The binder, an antibody Fv, covered a face of β-strands and adjoining loops on a ThiS family protein from Actinomycetes. On this surface, a hydrophobic patch of leucine and phenylalanine lay among arginines and aspartates.

Target sequence: MRENDGDTVGVQVRFFAAAAEAAGTDVATVQVARDLSVAETAAQAGGCGSDLNRVLSISSYLVGGLRESGQKRLADLDDLTDLTIDVLPPFAGG

Starting design: VH: QVQLVQSGAEVKKPGASVKVSCKGSGYTFTDYWMHWVRQAPGQRLEWIGEIYPEVGPTKYNQKFKGRVTLTVDISASTAYMELSSLRSEDTAVYYCARLRYFRPGSGTLDIWGQGTLVTVSS VL: DVVMTQSPLSLPVTPGEPASISCRSSQSLQSSNGFSTLNWYLQKPGQSPQLLIYGISNRFSGVPDRFSGSGSGTDFTLKISRVEAEDVGVYYCMQRSPTSLTFGQGTKVEIK

A model of the two together, with the target as the first chain:
């Protein structure tokens, strides 16, 4: 039986390159409030460290395989079923 | 119509490298992950890795990590797979394939290239 | 890694008869989010693989309705209600996880 409050969304987050290093994982799954942004969801999935937050601030995001703003709220997406976020940091040598 | 057209067959000696190209047309190249899959004679399909076309992040099957490099040339709408330190067991048909999401979180390989035979023999 | 196991590996059929192919995964393919990662491909002789079914039961565009997919958890089935000569080839199930894709061994369907 599901025990969620009904306002949460299950999200799978894939971290790449510097984001994966900062998160300490390539993938995480979280349940988050619908009013969170894409970037905030990725931050929670990756453990909210300052190194991760720094990488997230310069990253691009895919939501369900489509480009999306990190500032987009989950509640404003067309379809929240089986939601997947890809975190793609830039490829500058840093 | 969406197409992936791959480079021609290659014959290589053990220890060499091979670089296979995959040109996409009929769609926005930078909107889709590109995957690579191979099939050795009589064997199942085997995933090699994925790349996001903005010269972006890759993930590789651990079996190939250290020997495979995926790259793209966005201006040419072309993906590349380079496999180094070739062995006879790398003889296979190599495919590129586009990942399409039919729903968020539900993606699979919808369009495949025609395949490139790489033969590794002494 | 998720191991995909198909049965049978060889399936001789008579045209007009039904066919059924089983695929079993070593781990449940159902997430807490309820999404599915199970897909079916056909590789006709001399061709590259082509998508038949995505997300367990959804036919790809242009795939005849004689093909159907079903299953949940670790057990999945592809059915062909009436096999036609053009259906010969090797059928593969495939799962996609965040870190990998793995295929079954293949089931060779041929006319007996």
């Amino acid at each position: 039986m599901r025990e969620n409050d009904g306002d949460t969304v299950g999200v799978q987050v894939r971290f790449f390159a510097a984001a994966a290093e900062a998160a300490g994982t390539d993938v995480a799954t979280v349940q988050v409030a619908r009013d969170l942004s894409v970037a905030e969801t990725a931050a929670q999935a990756g453990g909210c460290g300052s190194d991760l937050n720094r990488v997230l601030s310069i990253s691009s995001y895919l939501v369900g395989g489509l480009r999306e703003s990190g500032q987009k709220r989950l509640a404003d997406l067309d379809d929240l079923t089986d939601l997947t976020i890809d975190v793609l940091p830039p490829f500058a040598g840093g | 119509q969406v197409q992936l057209v791959q480079s021609g067959a290659e014959v290589k000696k053990p220890g060499a490298s091979v670089k296979v190209s995959c040109k996409g047309s009929g769609y926005t190249f930078t909107d889709y992950w590109m995957h690579w899959v191979r099939q050795a004679p009589g064997q199942r399909l085997e995933w090699i890795g994925e790349i996001y076309p903005e010269v972006g992040p890759t993930k590789y099957n651990q079996k190939f990590k250290g020997r495979v490099t995926l790259t793209v040339d966005i201006s040419a709408s072309t993906a590349y797979m380079e496999l180094s330190s070739l062995r006879s067991e790398d003889t296979a048909v190599y495919y590129c394939a586009r990942l399409r999401y039919f729903r968020p979180g539900s993606g699979t390989l919808d369009i495949w290239g025609q395949g490139t035979l790489v033969t590794v023999s002494s | 890694d998720v191991v995909m196991t198909q049965s049978p590996l060889s399936l001789p059929v008579t045209p007009g008869e039904p066919a059924s192919i089983s695929c079993r995964s070593s781990q449940s393919l159902q997430s807490s989010n309820g999404f599915s990662t199970l897909n079916w491909y056909l590789q006709k002789p001399g061709q590259s693989p082509q998508l038949l079914i995505y997300g367990i039961s959804n036919r790809f565009s242009g795939v005849p309705d004689r093909f159907s997919g079903s299953g949940s958890g670790t057990d999945f089935t592809l059915k062909i209600s009436r096999v036609e000569a053009e259906d010969v080839g090797v059928y593969y199930c495939m799962q996609r996880s965040p870190t990998s894709l793995t295929f079954g061994q293949g089931t060779k369907v041929e006319i007996k």

Every structure and binding outcome described here was computed rather than measured. Numbering is sequential along each chain, not by an antibody scheme. Binder residues are marked heavy or light, and all others belong to the target.

At the start, heavy Trp33, Tyr52 and Pro57 covered the patch formed by target Phe16, Leu62 and Leu88. Heavy Glu50 and Glu54 paired with target Arg14 and Arg67, respectively.

## Round 1: Heavy 54

Heavy Glu54 to Asp, in CDR-H2, was a predicted upgrade to binding and became the baseline. Both acids lay against target Arg67 and formed a salt bridge with it, while elsewhere heavy Arg103 lost contact with target Thr81. The shorter side chain may have held the bridge with less flexibility, but the contacts alone did not explain the gain.

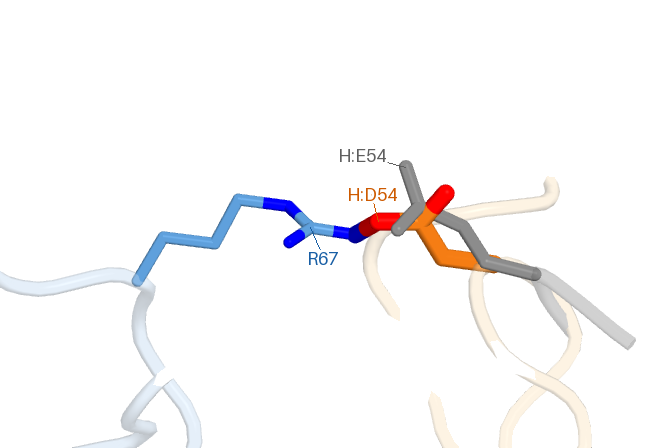
Heavy Glu54 to Asp beside target Arg67, with the old side chain gray, the new one orange and the target blue. In every panel, a dashed line is a polar contact in that particular model; some don't hold up in repeat predictions, and the text doesn't count them.

## Round 2: Light 30

Light Gln30 to Leu, in CDR-L1, kept predicted affinity near the baseline and was not retained. Neither side chain touched the target consistently. Heavy Pro104 left target Asp79 and heavy Gly105 lost a backbone hydrogen bond to target Asp82, with no evident cost.

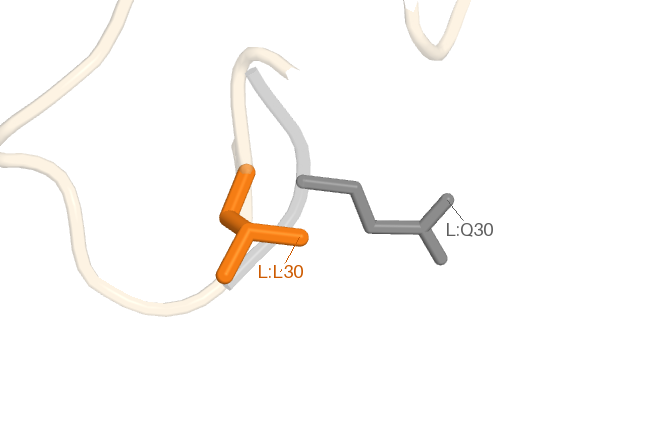
Light Gln30 to Leu, with no target residue near enough to draw.

## Round 3: Heavy 59 and 101

Heavy Lys59 to Ser with heavy Tyr101 to Gln was predicted to be highly detrimental to binding. The CDR-H2 lysine had hydrogen-bonded to the backbone of target Phe15 and rested on Phe16, while the CDR-H3 tyrosine had covered target Gly64 and Gly65. The variant could not be placed reliably. Lost reach or the loss of a flat ring could each have been responsible.

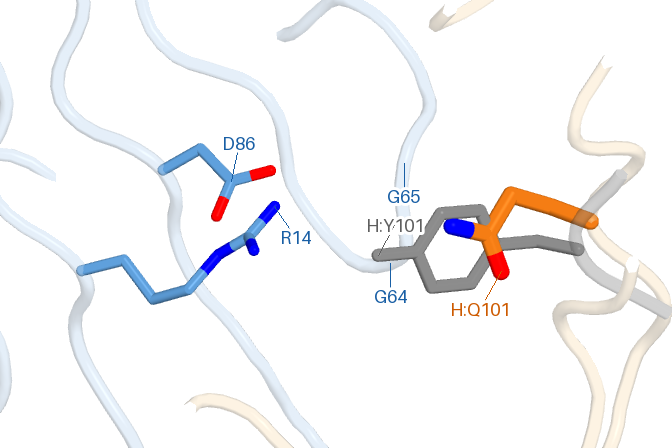
Heavy Tyr101 to Gln with target Arg14, Gly64, Gly65 and Asp86.

## Round 4: Heavy 52

Relative to the baseline, heavy Tyr52 to Asn was modelled to bind far worse. The CDR-H2 ring had lain across target Leu62 and Leu88, and no dependable complex emerged without it. Small, polar asparagine was probably a poor cover for these leucines.

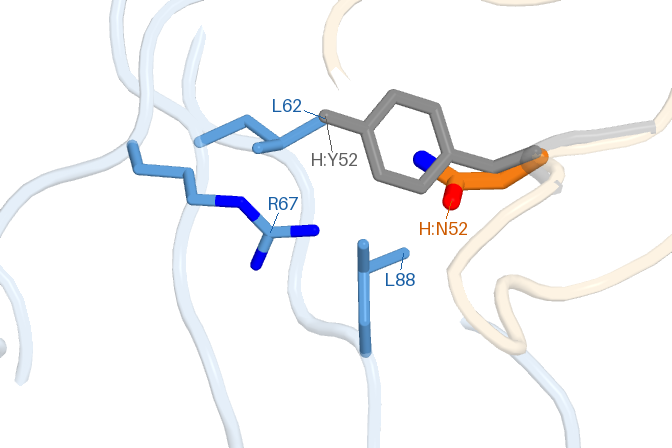
Heavy Tyr52 to Asn, overlaid on the earlier pose, with target Leu62, Arg67 and Leu88.

## Round 5: Heavy 101 and 104

Given heavy Tyr101 to Ser and heavy Pro104 to His, the variant was expected to fall far short of the baseline. In CDR-H3, the tyrosine had met the target's glycine pair and the proline its Asp79 and Leu83; the new binding geometry was uncertain. Glycines leave backbone exposed for a ring to lie on, which may explain another setback involving this tyrosine, though neither change was isolated.

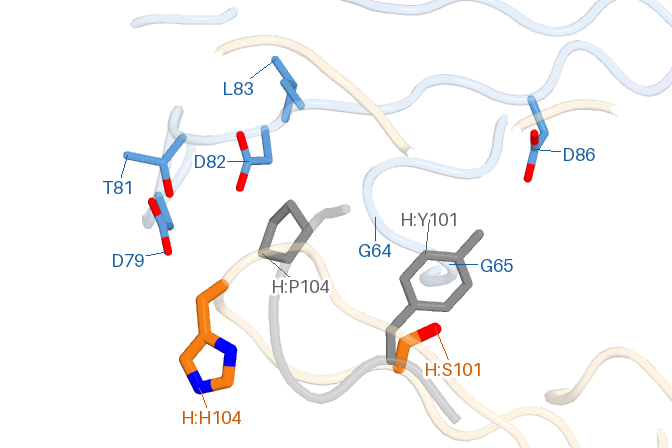
Heavy Tyr101 to Ser and Pro104 to His, overlaid on the earlier pose, near target Gly64, Gly65, Asp79 and Leu83.

## Round 6: Heavy 50 and light 96

Heavy Glu50 to Asp with light Arg96 to Gln amounted to a large predicted downgrade, leaving no trustworthy placement. The CDR-H2 glutamate had formed a salt bridge with target Arg14, and the CDR-L3 arginine had put a like charge near that same residue. Shortening the acid may have cost more than relieving the repulsion could repay.

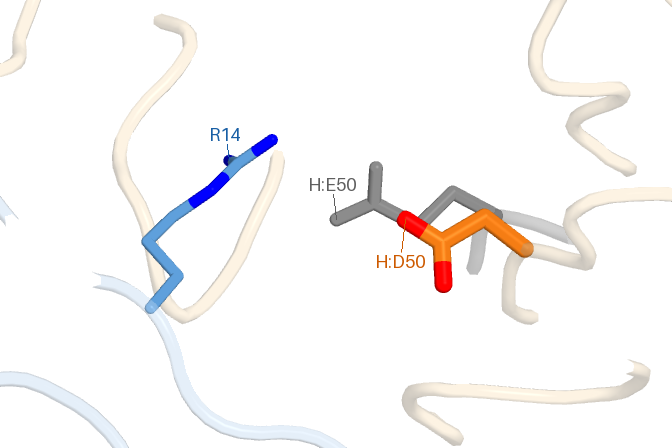
Heavy Glu50 to Asp with target Arg14.

## Round 7: Heavy 57 and 106

Heavy Pro57 to Ala with heavy Ser106 to Thr raised predicted affinity greatly, and both joined heavy Asp54 in the baseline. The proline had touched target Phe16, Leu88 and Phe91, whereas alanine met only Phe16. Neither residue at heavy 106 made a lasting contact. The contacts therefore did not explain the gain; CDR-H2 or CDR-H3 may have settled into a better shape.

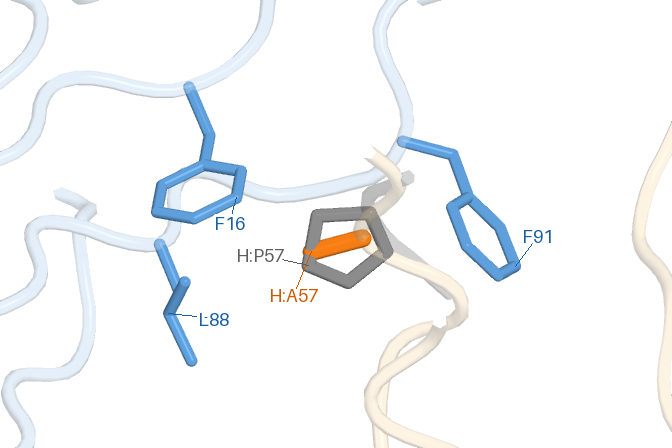
Heavy Pro57 to Ala with target Phe16, Leu88 and Phe91.

## Round 8: Light 98

Light Pro98 to Asp, in CDR-L3, was computed to be severely detrimental to binding. Proline had nestled against target Gln12, Arg14 and Val27, with a backbone hydrogen bond to Arg14. Aspartate kept only the Val27 contact. Although an acid might seem suited to the nearby arginine, the loop apparently depended more on proline's shape.

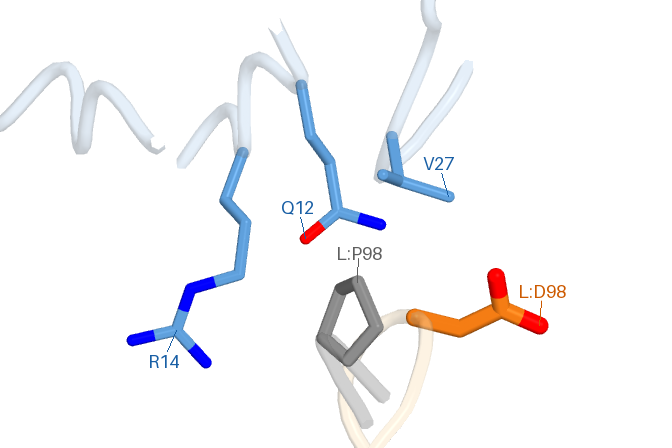
Light Pro98 to Asp with target Gln12, Arg14 and Val27.

## Round 9: Heavy 104

Relative to the baseline, heavy Pro104 to Tyr was predicted to bind worse. Proline had touched target Asp79, and tyrosine added Val63, Gly64 and Leu83. The wider contact brought no net benefit, perhaps because CDR-H3 lost proline's backbone restraint.

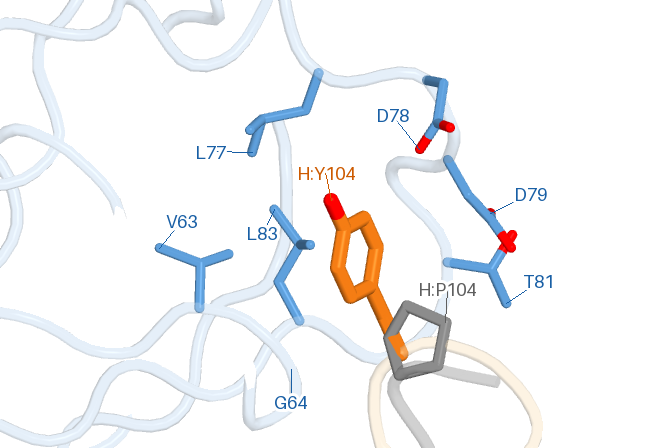
Heavy Pro104 to Tyr near target Val63, Gly64, Asp79 and Leu83.

## Round 10: Heavy 105 and light 96

Given heavy Gly105 to Ala and light Arg96 to His, binding was expected to fall short of the baseline. A glancing CDR-H3 contact moved from target Asp82 to Gly64. Histidine removed the like charge near target Arg14 but made no persistent contact. As in round 6, a pair that removed this apparent repulsion fared worse, though either change could have been the cause.

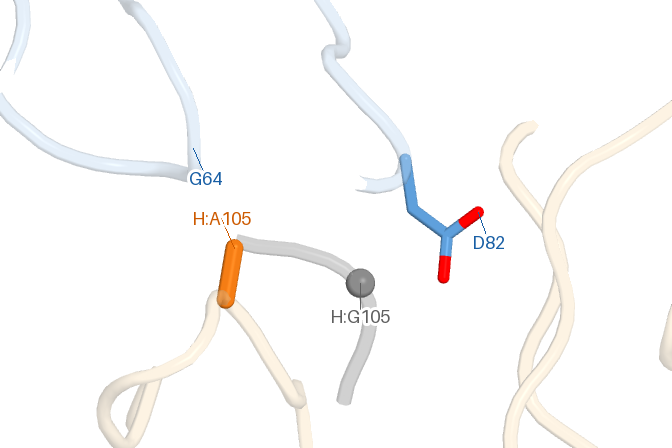
Heavy Gly105 to Ala with target Gly64 and Asp82.

## Round 11: Heavy 52 and light 35

Heavy Tyr52 to Glu with light Phe35 to Thr was a steep downgrade in modelled binding, with no convincing arrangement on the target. The tyrosine had covered target Leu62 and Leu88, and the CDR-L1 phenylalanine target Gln12 and Thr84. In view of round 4, replacing the ring over the leucines with a charge may have been enough, so the light change's share remained unknown.

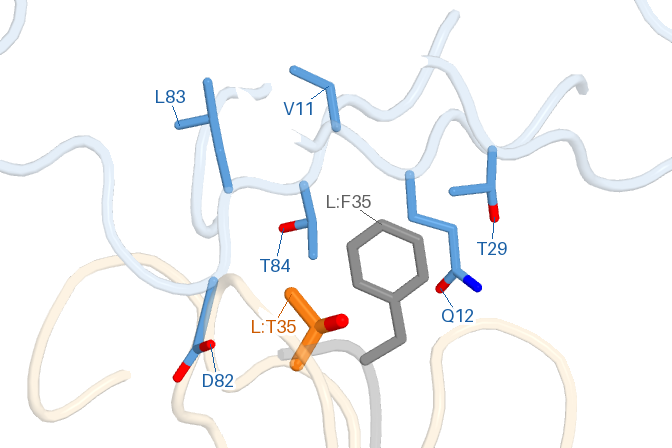
Light Phe35 to Thr, overlaid on the earlier pose, near target Gln12 and Thr84.

## Round 12: Heavy 33

Heavy Trp33 to Leu, in CDR-H1, lowered predicted affinity sharply from the baseline. Tryptophan had spanned target Phe16, Leu62, Asp86 and Leu88, while the variant had no well-defined position. Hydrophobicity alone seemed insufficient without the indole's breadth.

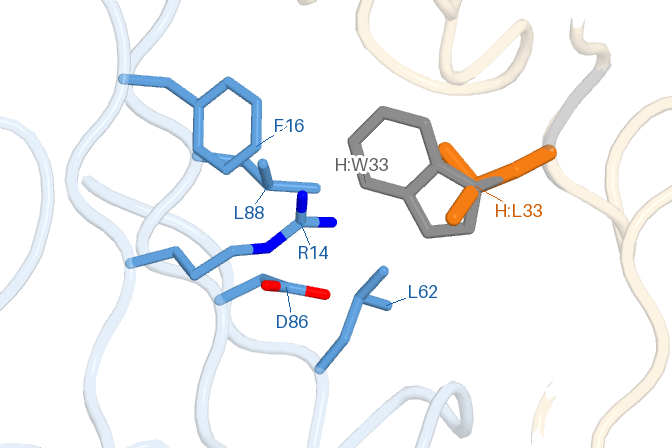
Heavy Trp33 to Leu, overlaid on the earlier pose, near target Phe16, Leu62, Asp86 and Leu88.

## Round 13: Heavy 54 and 101

Heavy Asp54 to Tyr with heavy Tyr101 to Arg was predicted to be very harmful to binding. The new tyrosine leaned on target Arg67 without a salt bridge, and the arginine met target Gly65 and Leu66 instead of the glycine pair. Heavy Tyr52 gained a hydrogen bond to target Arg67, but heavy Trp33 lost target Leu88. Both lost charge pairing and disturbed packing were plausible causes.

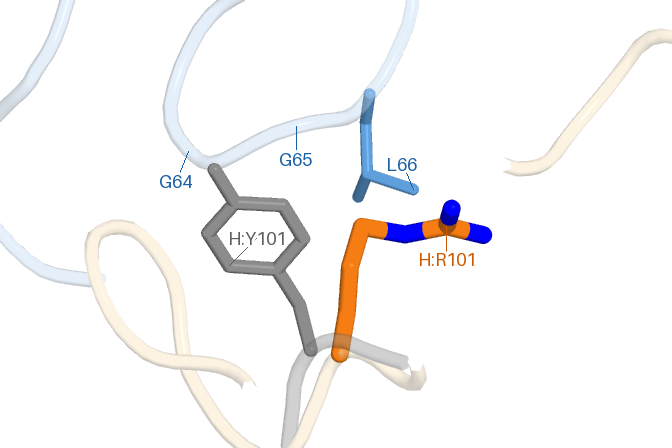
Heavy Tyr101 to Arg with target Gly64, Gly65 and Leu66.

## Round 14: Heavy 55

Relative to the baseline, heavy Val55 to Gly was computed to bind much worse. Valine had rested on target Leu88, and the variant could not be positioned with confidence. Glycine probably both uncovered that leucine and loosened CDR-H2.

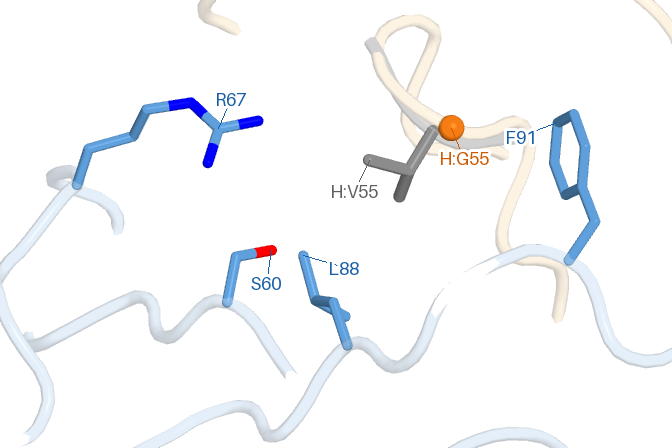
Heavy Val55 to Gly, overlaid on the earlier pose, with target Ser60, Arg67, Leu88 and Phe91.

## Round 15: Light 34 and 35

Given light Gly34 to Ser and light Phe35 to Tyr, the variant was expected to roughly equal the baseline, which stayed in place. The faint contact at light 34 shifted from target Asp82 to Gln12. Tyrosine kept target Gln12, traded Thr84 for Gly10, Val11 and Asp82, and hydrogen-bonded to the Gly10 backbone. This edge seemed to accept a different aromatic fit without rewarding it.

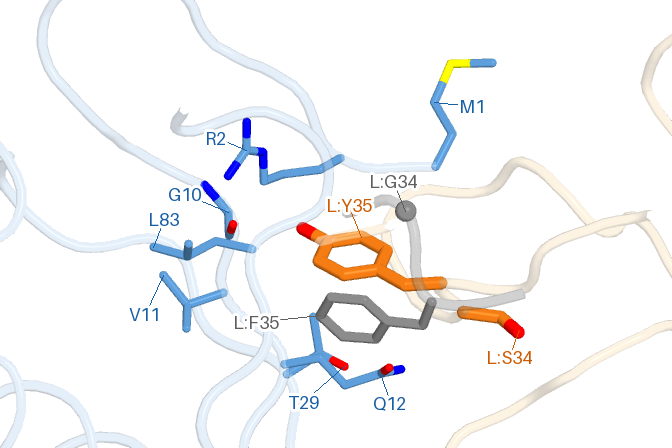
Light Gly34 to Ser and Phe35 to Tyr near target Gly10, Val11 and Gln12.

## Round 16: Heavy 104 and light 33

Heavy Pro104 to Tyr with light Asn33 to Phe was a major predicted downgrade. This time the tyrosine, like proline, touched only target Asp79. In CDR-L1, asparagine had grazed target Thr29 and Asp82, whereas phenylalanine sat against Gly10 and Thr29. The drop exceeded that in round 9, suggesting that phenylalanine added a cost in this pairing.

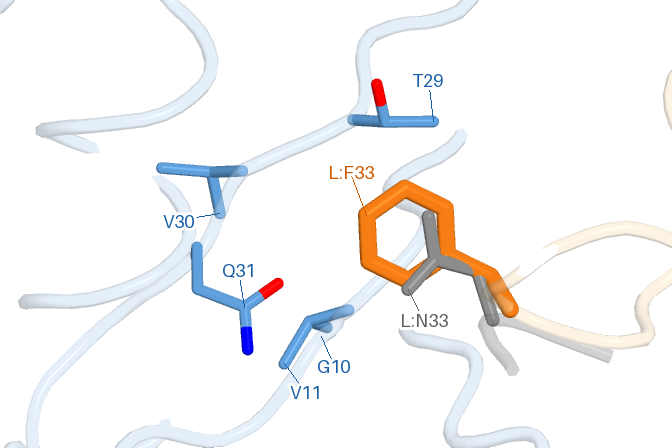
Light Asn33 to Phe near target Gly10, Val11 and Thr29.

## Round 17: Light 98

Light Pro98 to Tyr lowered predicted affinity from the baseline. It preserved the contacts with target Gln12, Arg14 and Val27, including the backbone hydrogen bond, and heavy Arg103 gained a salt bridge to target Asp79. These contacts did not account for the decline, but lost proline rigidity would fit both this round and round 8.

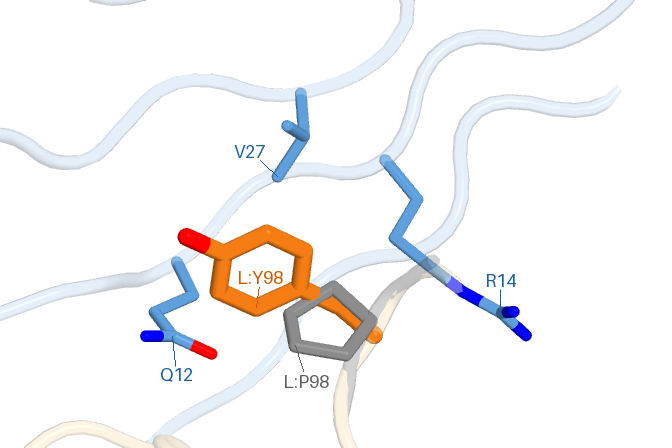
Light Pro98 to Tyr with target Gln12, Arg14 and Val27.

## The overall best and what the target favored

The best design came from round 7 and was predicted to bind far better than the start. It carried heavy Glu54 to Asp, heavy Pro57 to Ala and heavy Ser106 to Thr.

Final design: VH: QVQLVQSGAEVKKPGASVKVSCKGSGYTFTDYWMHWVRQAPGQRLEWIGEIYPDVGATKYNQKFKGRVTLTVDISASTAYMELSSLRSEDTAVYYCARLRYFRPGTGTLDIWGQGTLVTVSS VL: DVVMTQSPLSLPVTPGEPASISCRSSQSLQSSNGFSTLNWYLQKPGQSPQLLIYGISNRFSGVPDRFSGSGSGTDFTLKISRVEAEDVGVYYCMQRSPTSLTFGQGTKVEIK

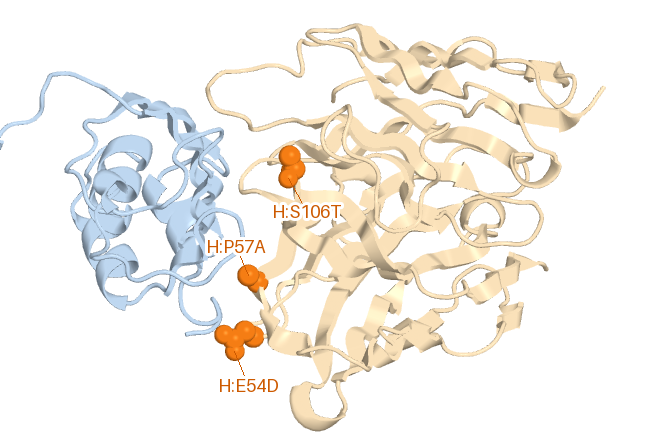
The final complex, with the target pale blue, the binder pale orange and side chains that differ from the start as orange spheres.

The predictions favored broad aromatic rings at heavy 33 and 52, with valine at heavy 55, over the target's Phe16, Leu62 and Leu88 patch. They preferred aspartate to glutamate at heavy 54, opposite target Arg67, and proline at light 98 and heavy 104.

Paired changes gave less certain support to glutamate at heavy 50 for target Arg14, lysine at heavy 59 for the target's Phe15 backbone and Asp26, tyrosine at heavy 101 over the glycines, and an aromatic at light 35. Heavy Ala57 and Thr106 were favored together and never tested apart.

The predictions argued against shrinking the hydrophobic cover, making it polar, or trading the CDR-L3 and CDR-H3 contact prolines for bulkier residues. Additional contacts alone were a poor guide to predicted affinity.